# Mutations at a nanobody interface with a multiubiquitin domain-containing protein

The target is a multiubiquitin domain-containing protein from Propionibacteriales, possibly a single domain of it, and the binder is a nanobody. All structures and binding changes here are computational predictions, not measurements.

Target sequence: MITATTETQKGPKHEVNLDGDVQPWPNPTITVPEIRGLAGWGEDQPVVMVDLKTNDERDLREDEVIDLKPGRGFSKKVKFKRGAK

Starting nanobody: QVQLVESGGGLVQPGGSLRLSCAASGFTDSILLMAWFRQAPGKEREGVSWLINSVGSTTYVDSVKDRFTISRHNANNTVYLQMNMLKPEDTAIYYCAAKVQIRVGGGNVNYWYWGQGTQVTVSS

Here is the predicted structure of the unmutated complex.
């Protein structure tokens, strides 16, 4: 058996990449308020999901539940189109 | 002085319970979350439970779900880990950790602070 299978482990944990700050997270999913809380971002801070291979960004809805997959990260949306300036 | 001080560890029989406490003192900056980690002999440190202060949500690694409860008693940033139905595989040093946001220059940085750990041993 060649591809056998020493799947070393699915670790029971996932990781969340928060603007380069990677930390463990126990669930396969996360919400936008949780992302803000882990990162210490403001309660009104829009959050984007970043494809870490391409740097493409997608705005996240406030009610979204996000699957944690390899190659995904999260950042603040820092464009100044948000009404303030 | 910034400190996290764990207490409540000990020796207990399988099926027993312990309650760990973690008192945070000396923090003048925002604590974003407090968490418990554990490290068994010969294994990597693993996350056990998280409490995110801003939303009050609690989260657990699957192996302790329904047996352990993280809670906060509050004004002083003290968290507890109630551990029920303890098993020999729960034997580990349990560490309290806090993720803190500190303002530096024009931005914020996040740091983890760690306690020194408290031993939990589940054995006949």
């Amino acid at each position: 058996m060649i591809t056998a299978t020493t799947e070393t482990q699915k670790g029971p944990k996932h990781e969340v990449n928060l603007d380069g700050d990677v930390q463990p997270w126990p669930n396969p999913t996360i919400t936008v308020p949780e992302i803000r809380g882990l990162a210490g971002w403001g309660e009104d801070q829009p959050v984007v999901m970043v494809d870490l291979k391409t740097n493409d960004e997608r705005d996240l809805r406030e009610d979204e539940v996000i699957d944690l997959k390899p190659g995904r990260g999260f950042s603040k949306k820092v464009k100044f189109k948000r009404g303030a300036k | 002085q910034v400190q996290l001080v764990e207490s409540g560890g000990g020796l207990v029989q399988p099926g027993g319970s312990l309650r760990l406490s973690c008192a945070a003192s000396g923090f003048t900056d925002s604590i974003l979350l407090m968490a418990w980690f554990r490290q068994a002999p010969g294994k990597e440190r693993e996350g056990v439970s998280w409490l995110i202060n801003s939303v009050g949500s609690t989260t657990y690694v699957d192996s302790v779900k329904d047996r352990f409860t993280i809670s906060r008693h509050n004004a002083n940033n003290t968290v507890y880990l109630q551990m029920n139905m303890l098993k020999p595989e729960d034997t580990a040093i349990y560490y309290c950790a806090a993720k803190v946001q500190i303002r530096v220059g024009g931005g914020n940085v996040n740091y983890w602070y760690w306690g020194q750990g408290t031993q939990v041993t589940v054995s006949s």

Numbering is sequential along each chain and follows no antibody scheme. The site centres on a strand and loop, from target D21 to N27, and a helix and its exit, from target P33 to G40. Each trial mutates the template, meaning the best design so far.

## The helix exit and the adjoining strand

Trial 1 combines L32G in CDR1 with W50F in CDR2. All told, the variant is predicted to bind far more weakly than the starting template. Binder L32 rests against target G40, and W50 against target P24 and P26. Both mutations remove nonpolar surface, a plausible cost, but the variant cannot be placed reliably.

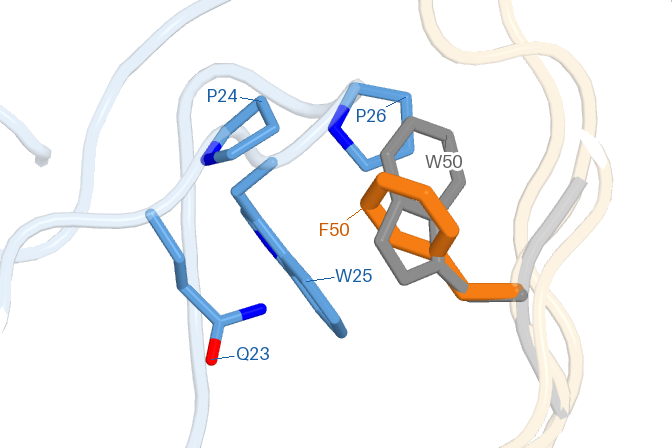
W50F overlaid on the template's pose near target Q23 to P26, with the old side chain gray, the new one orange and target residues blue. Here and below, any dashes link polar atoms that lie close in one sampled model; a bond that most other predictions lack is treated as absent in the text.

In trial 2, with L32F and the CDR2 mutation T59I, the modelled interaction is weakened. Phenylalanine may crowd target G40, while isoleucine removes a hydroxyl beside target P26. Without a dependable pose, neither explanation can be preferred.

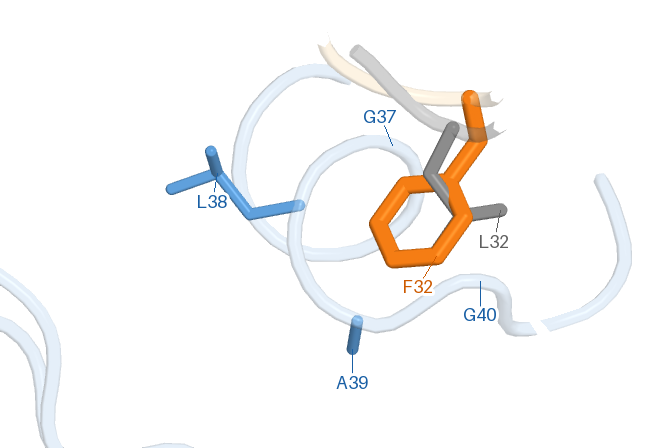
L32F overlaid on the template's pose near target G37 to G40.

For trial 3, L32V with N110F in CDR3, the computed result is a large loss. Valine shortens the reach toward target G40, and a phenylalanine side chain cannot reproduce N110's hydrogen bond to the target A39 backbone. Either could matter, though the new geometry is uncertain.

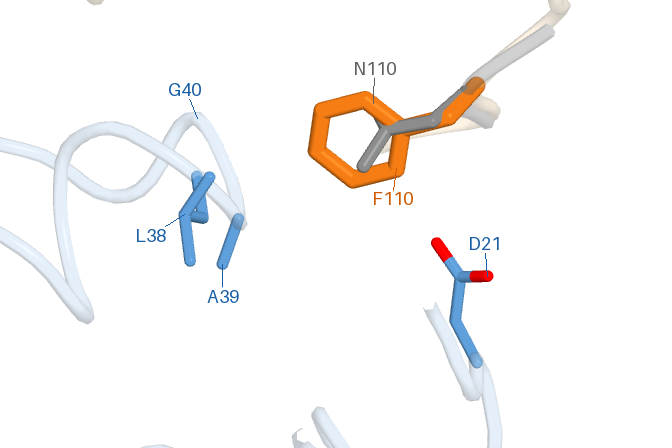
N110F overlaid on the template's pose near target D21 and A39.

## The helix face, CDR1 and CDR2

Trial 4 introduces S57I in CDR2. Overall, the variant is predicted to bind about as well as the template, which is kept. Serine only grazes target E34, whereas isoleucine lies against target P33 and E34, and framework E44 gains contact with target K10 and G11. These gains may be offset as binder V55 leaves target P33 and CDR3 loses its hydrogen bonds to target A39 and G40.

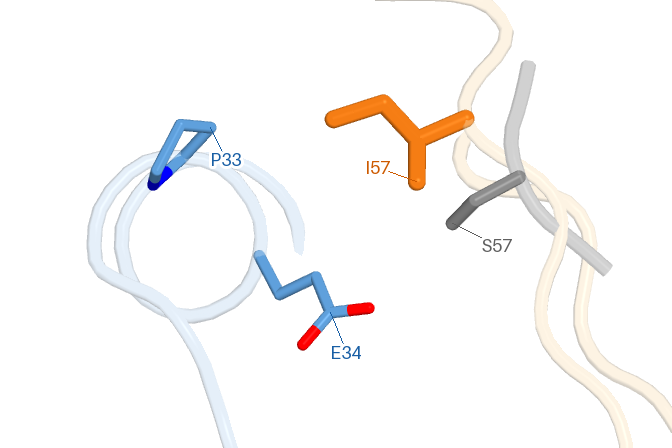
S57I beside target P33 and E34.

In the I52G variant of trial 5, the predicted interaction is greatly weakened. This CDR2 isoleucine nestles among target W25, E34, G37 and L38. No reliable pose emerges with glycine, but removing the side chain probably leaves a gap in the middle of the interface.

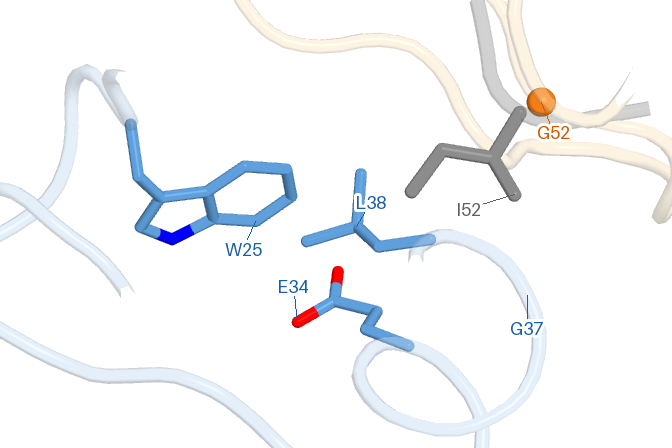
I52G overlaid on the template's pose among target W25, E34, G37 and L38.

Trial 6 examines S57Y with the CDR3 mutation W112Y, and the result is a large predicted loss. The original residues only brush target E34 and Q23, respectively, and the variant's placement is uncertain, so the contacts do not explain the result.

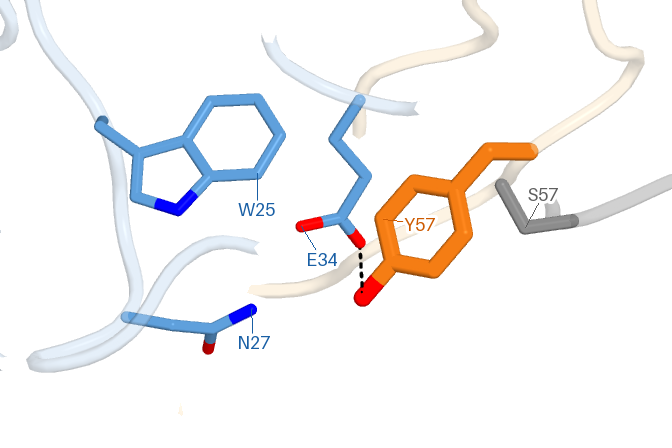
S57Y near target W25, N27 and E34.

Trial 7 pairs L33F in CDR1 with S57E. All told, the variant is predicted to bind far more strongly, and it becomes the template. Phenylalanine keeps leucine's contact with target L38 and offers a broader, flatter surface. Glutamate meets target E34, bringing like charges together, and binder K99 loses its hydrogen bond to the target L38 backbone. The ring is the chemically likelier benefit, although this trial does not separate the mutations.

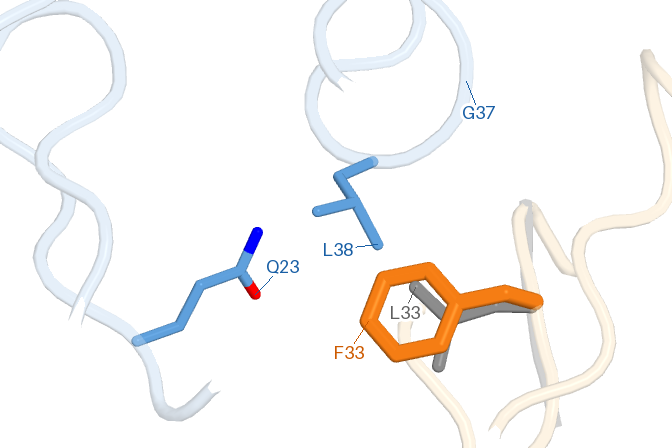
L33F beside target Q23, G37 and L38.

In trial 8, with S30N in CDR1 and the reversion E57S, the modelled interaction is strengthened, and both mutations are carried forward. Binder position 30 makes no lasting contact in either form. Serine 57 only skims target E34, plausibly relieving repulsion, though its effect is not isolated. Binder Y60, K99 and Q101 gain hydrogen bonds to target N27, L38 and A39, respectively. Meanwhile, Q101 releases target G40, N110 releases target A39, and V55 eases away from target P33.

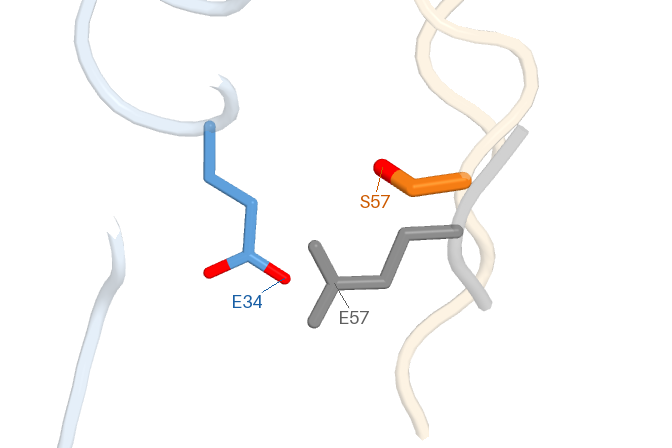
E57S beside target E34.

## CDR3 and its neighbours across the strand and helix

For trial 9, V55G in CDR2 with W112F, the computed result is a large loss. In this template V55 grazes target P33 and W112 lies against target Q23, and neither replacement holds a steady contact. Binder I52 also parts from target W25, and Y60 from target N27, suggesting a wider loosening.

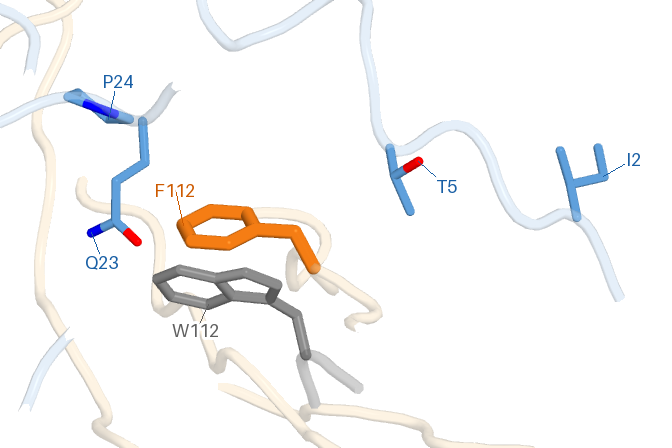
W112F with target I2, T5, Q23 and P24.

Trial 10 combines I52L with W112F. Overall, the variant is expected to bind far more weakly, and its pose is unresolved. Leucine branches differently from isoleucine and may fit poorly between target W25 and L38, but the smaller ring beside target Q23 could also be responsible.

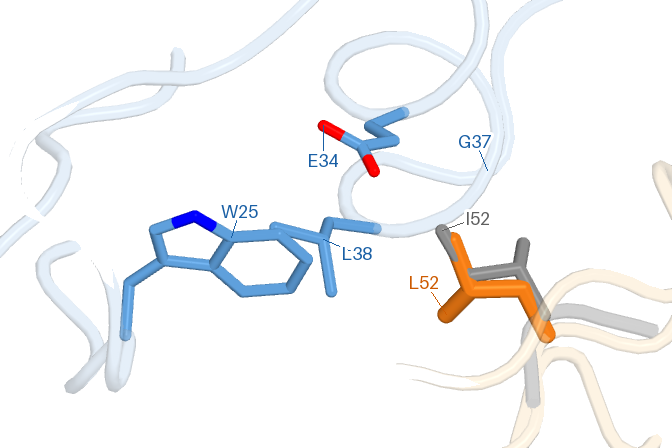
I52L among target W25, E34, G37 and L38.

In trial 11, with L32V and the CDR3 mutation K99R, the predicted interaction is greatly weakened. Arginine retains lysine's salt bridge to target D21 but loses the hydrogen bonds to target Q23 and the L38 backbone, so charge alone does not reproduce lysine's contacts. Valine only skims the helix end where leucine met target G40. Binder W50, Y60 and W112 also lose contacts, and the cost cannot be assigned to either mutation.

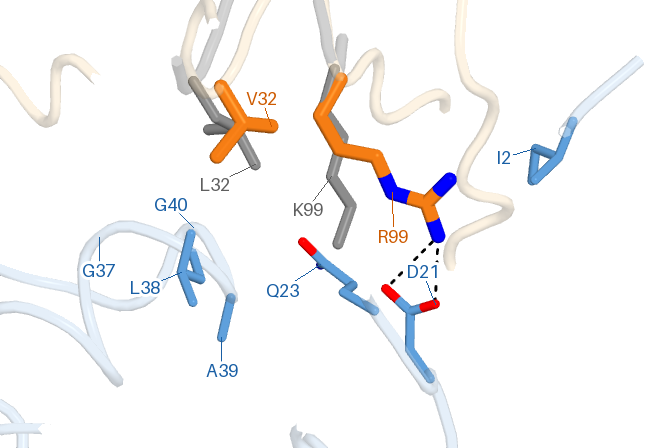
K99R and L32V near target D21, Q23 and G37 to G40.

Trial 12 examines S54T in CDR2 with N110K, and the result is a predicted loss. Binder position 54 stays in marginal contact with target G37. N110, which in this template hydrogen-bonds to target D21, gives way to a lysine that lies against target A39 and bonds to its backbone. Binder V55 regains target P33, but Y60, K99 and Q101 lose hydrogen bonds, perhaps making this a poor exchange.

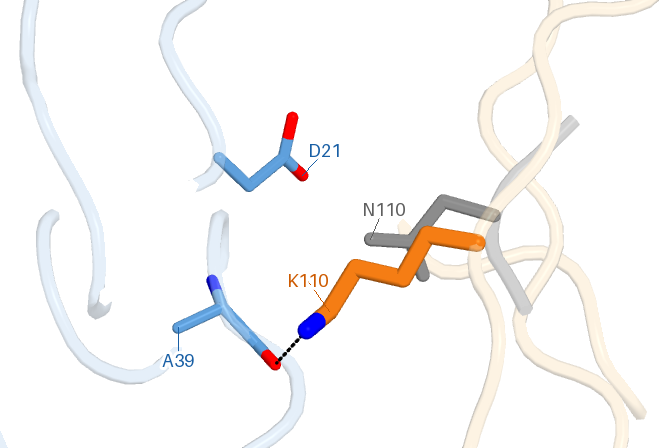
N110K near target D21 and A39.

## CDR1 between target Q23 and L38

Trial 13 makes the reversion F33L alone. All told, the variant is predicted to bind far more weakly. Phenylalanine spans target Q23 and L38, whereas leucine reaches only L38. Although V55 regains target P33, binder Q101, N110 and W112 lose their contacts with target A39, D21 and Q23. This isolates the value of the ring, which appears to bridge strand and helix and help seat CDR3.

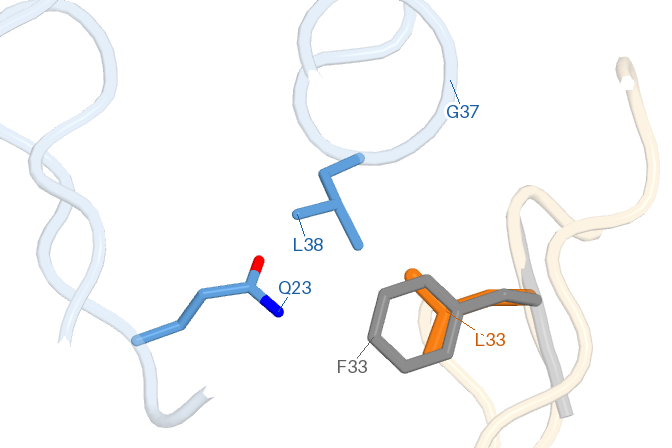
F33L beside target Q23, G37 and L38.

In trial 14, with F33L and W112F, the modelled interaction is again greatly weakened. Leucine gives up target Q23, and F112 scarcely reaches it. Binder Q101 shifts from target A39 to G40, while N110 loses target D21. A phenylalanine in CDR3 apparently cannot stand in for the one in CDR1.

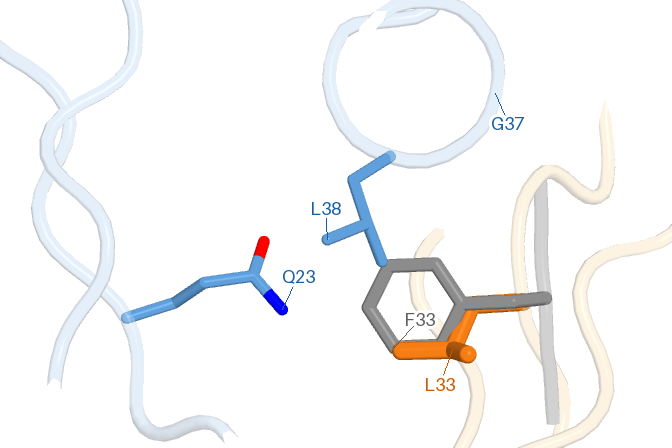
F33L in the double variant, beside target Q23, G37 and L38.

For trial 15, F33K with N110M, the computed result is a large loss. No trustworthy pose is obtained. Lysine would put a charge against nonpolar target L38, and methionine would forfeit the hydrogen bond to target D21, so both may contribute.

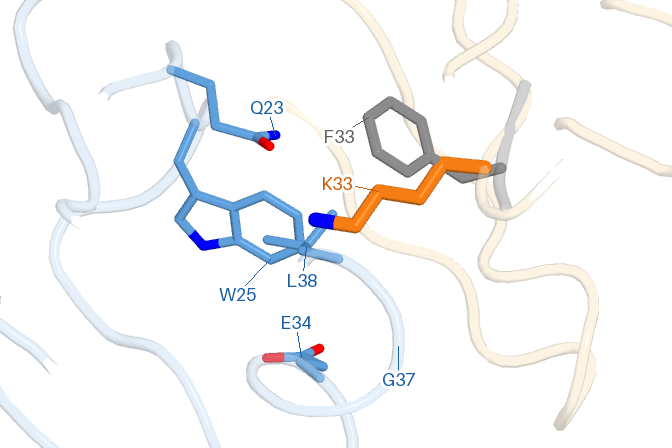
F33K overlaid on the template's pose near target Q23, W25 and L38.

Trial 16 introduces F33I. The variant is predicted to bind far more weakly and cannot be positioned with confidence. Like leucine, isoleucine is hydrophobic, which suggests that spanning target Q23 and L38 depends on the ring's size and shape as well as its nonpolar character.

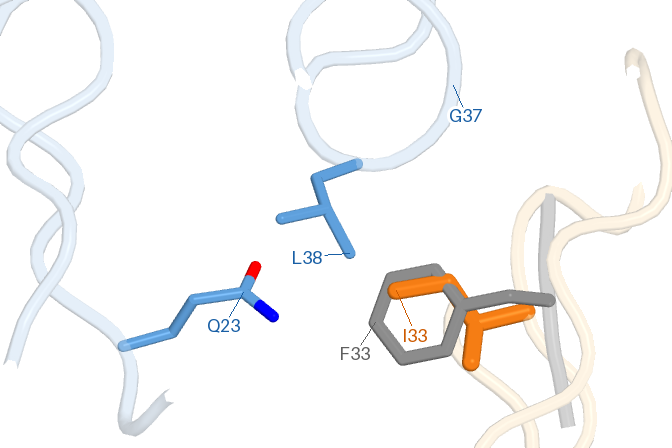
F33I near target Q23, G37 and L38.

## CDR2 at the start of the helix and the nearby loop

In the V55I variant of trial 17, the predicted interaction is strengthened, and the mutation joins the template. Valine only brushes target P33, whereas isoleucine, one carbon larger, settles against target P33 and E34. The closer packing seems to outweigh the loss of hydrogen bonds from binder Y60 to target N27 and from K99 to target L38.

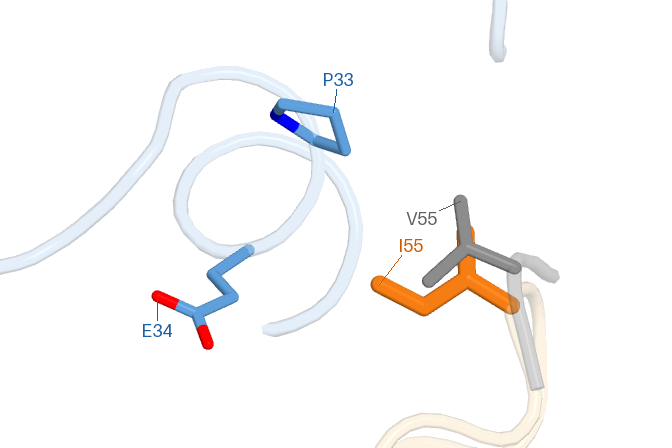
V55I beside target P33 and E34.

Trial 18 examines F33T with I55F, and the result is a large predicted loss. Threonine is probably too small to span target Q23 and L38, and phenylalanine may crowd target P33 and E34. The pose is uncertain, and the effect of I55F alone is unknown.

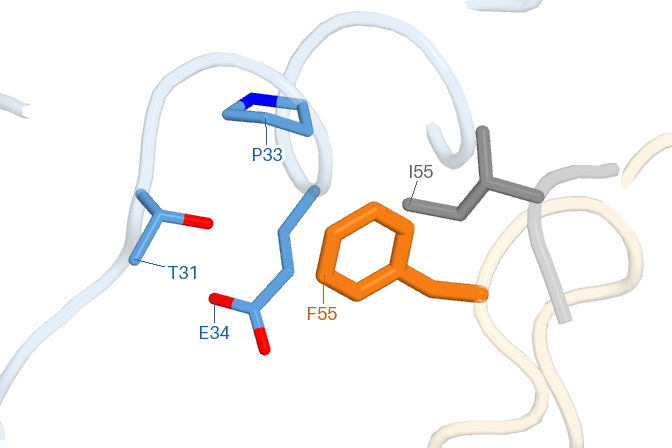
I55F near target T31, P33 and E34.

Trial 19 combines S57T with T59I. All told, the variant is predicted to bind much like the template, which is retained. Binder position 57 still only grazes target E34. I59 keeps threonine's packing against target W25 and P26 but loses its hydrogen bond to target E34, and binder W50, I52 and K99 also shed contacts. New contacts from binder V61 to target P26 and from Q101 to target G40 may compensate.

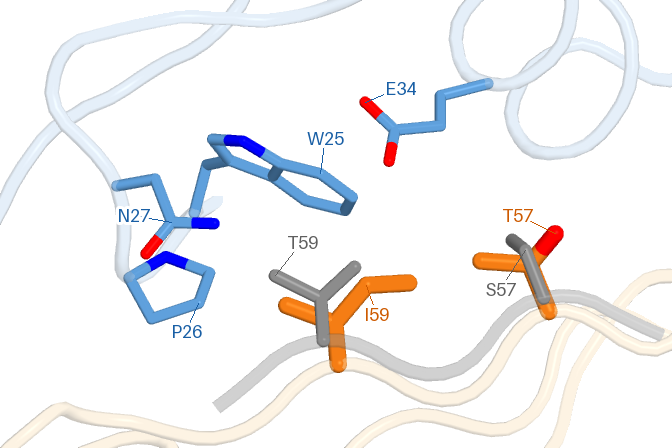
T59I and S57T near target W25, P26, N27 and E34.

## The interface as a whole

The best design comes from trial 17 and carries S30N, L33F and V55I. It is predicted to bind far more strongly than the starting nanobody, with a confidently modelled interface.

Final nanobody: QVQLVESGGGLVQPGGSLRLSCAASGFTDNILFMAWFRQAPGKEREGVSWLINSIGSTTYVDSVKDRFTISRHNANNTVYLQMNMLKPEDTAIYYCAAKVQIRVGGGNVNYWYWGQGTQVTVSS

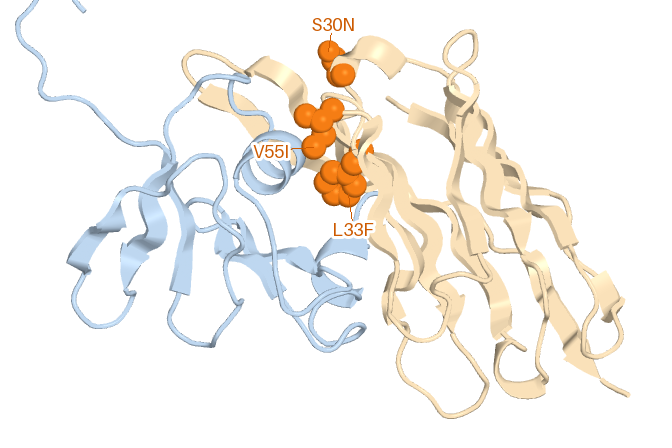
The final complex, with the target pale blue, the binder pale orange and side chains that differ from the start as orange spheres.

The predictions favor closely fitted nonpolar side chains across the target's strand and helix. Single mutations support phenylalanine at binder position 33, bridging target Q23 and L38; isoleucine at 52, between target W25 and the helix; and isoleucine at 55, against target P33 and E34.

Around these, the favored design keeps L32 against target G40, F37 against target P24, and W50 along target P24 to P26. Binder K99 supplies a salt bridge to target D21 and a hydrogen bond to target Q23, while Q101 bonds to the target A39 backbone. Replacing binder L32, W50, K99, N110 or W112 always accompanies a predicted loss, although only in paired mutations. Positions 57 and 59 accept some β-branched replacements without gain, and N30 has no demonstrated role.

The predictions argue against smaller aliphatic residues at binder position 33 and against removing the side chain at 52. More tentatively, they disfavor polar or charged residues at 33 and a negative charge at 57, next to target E34.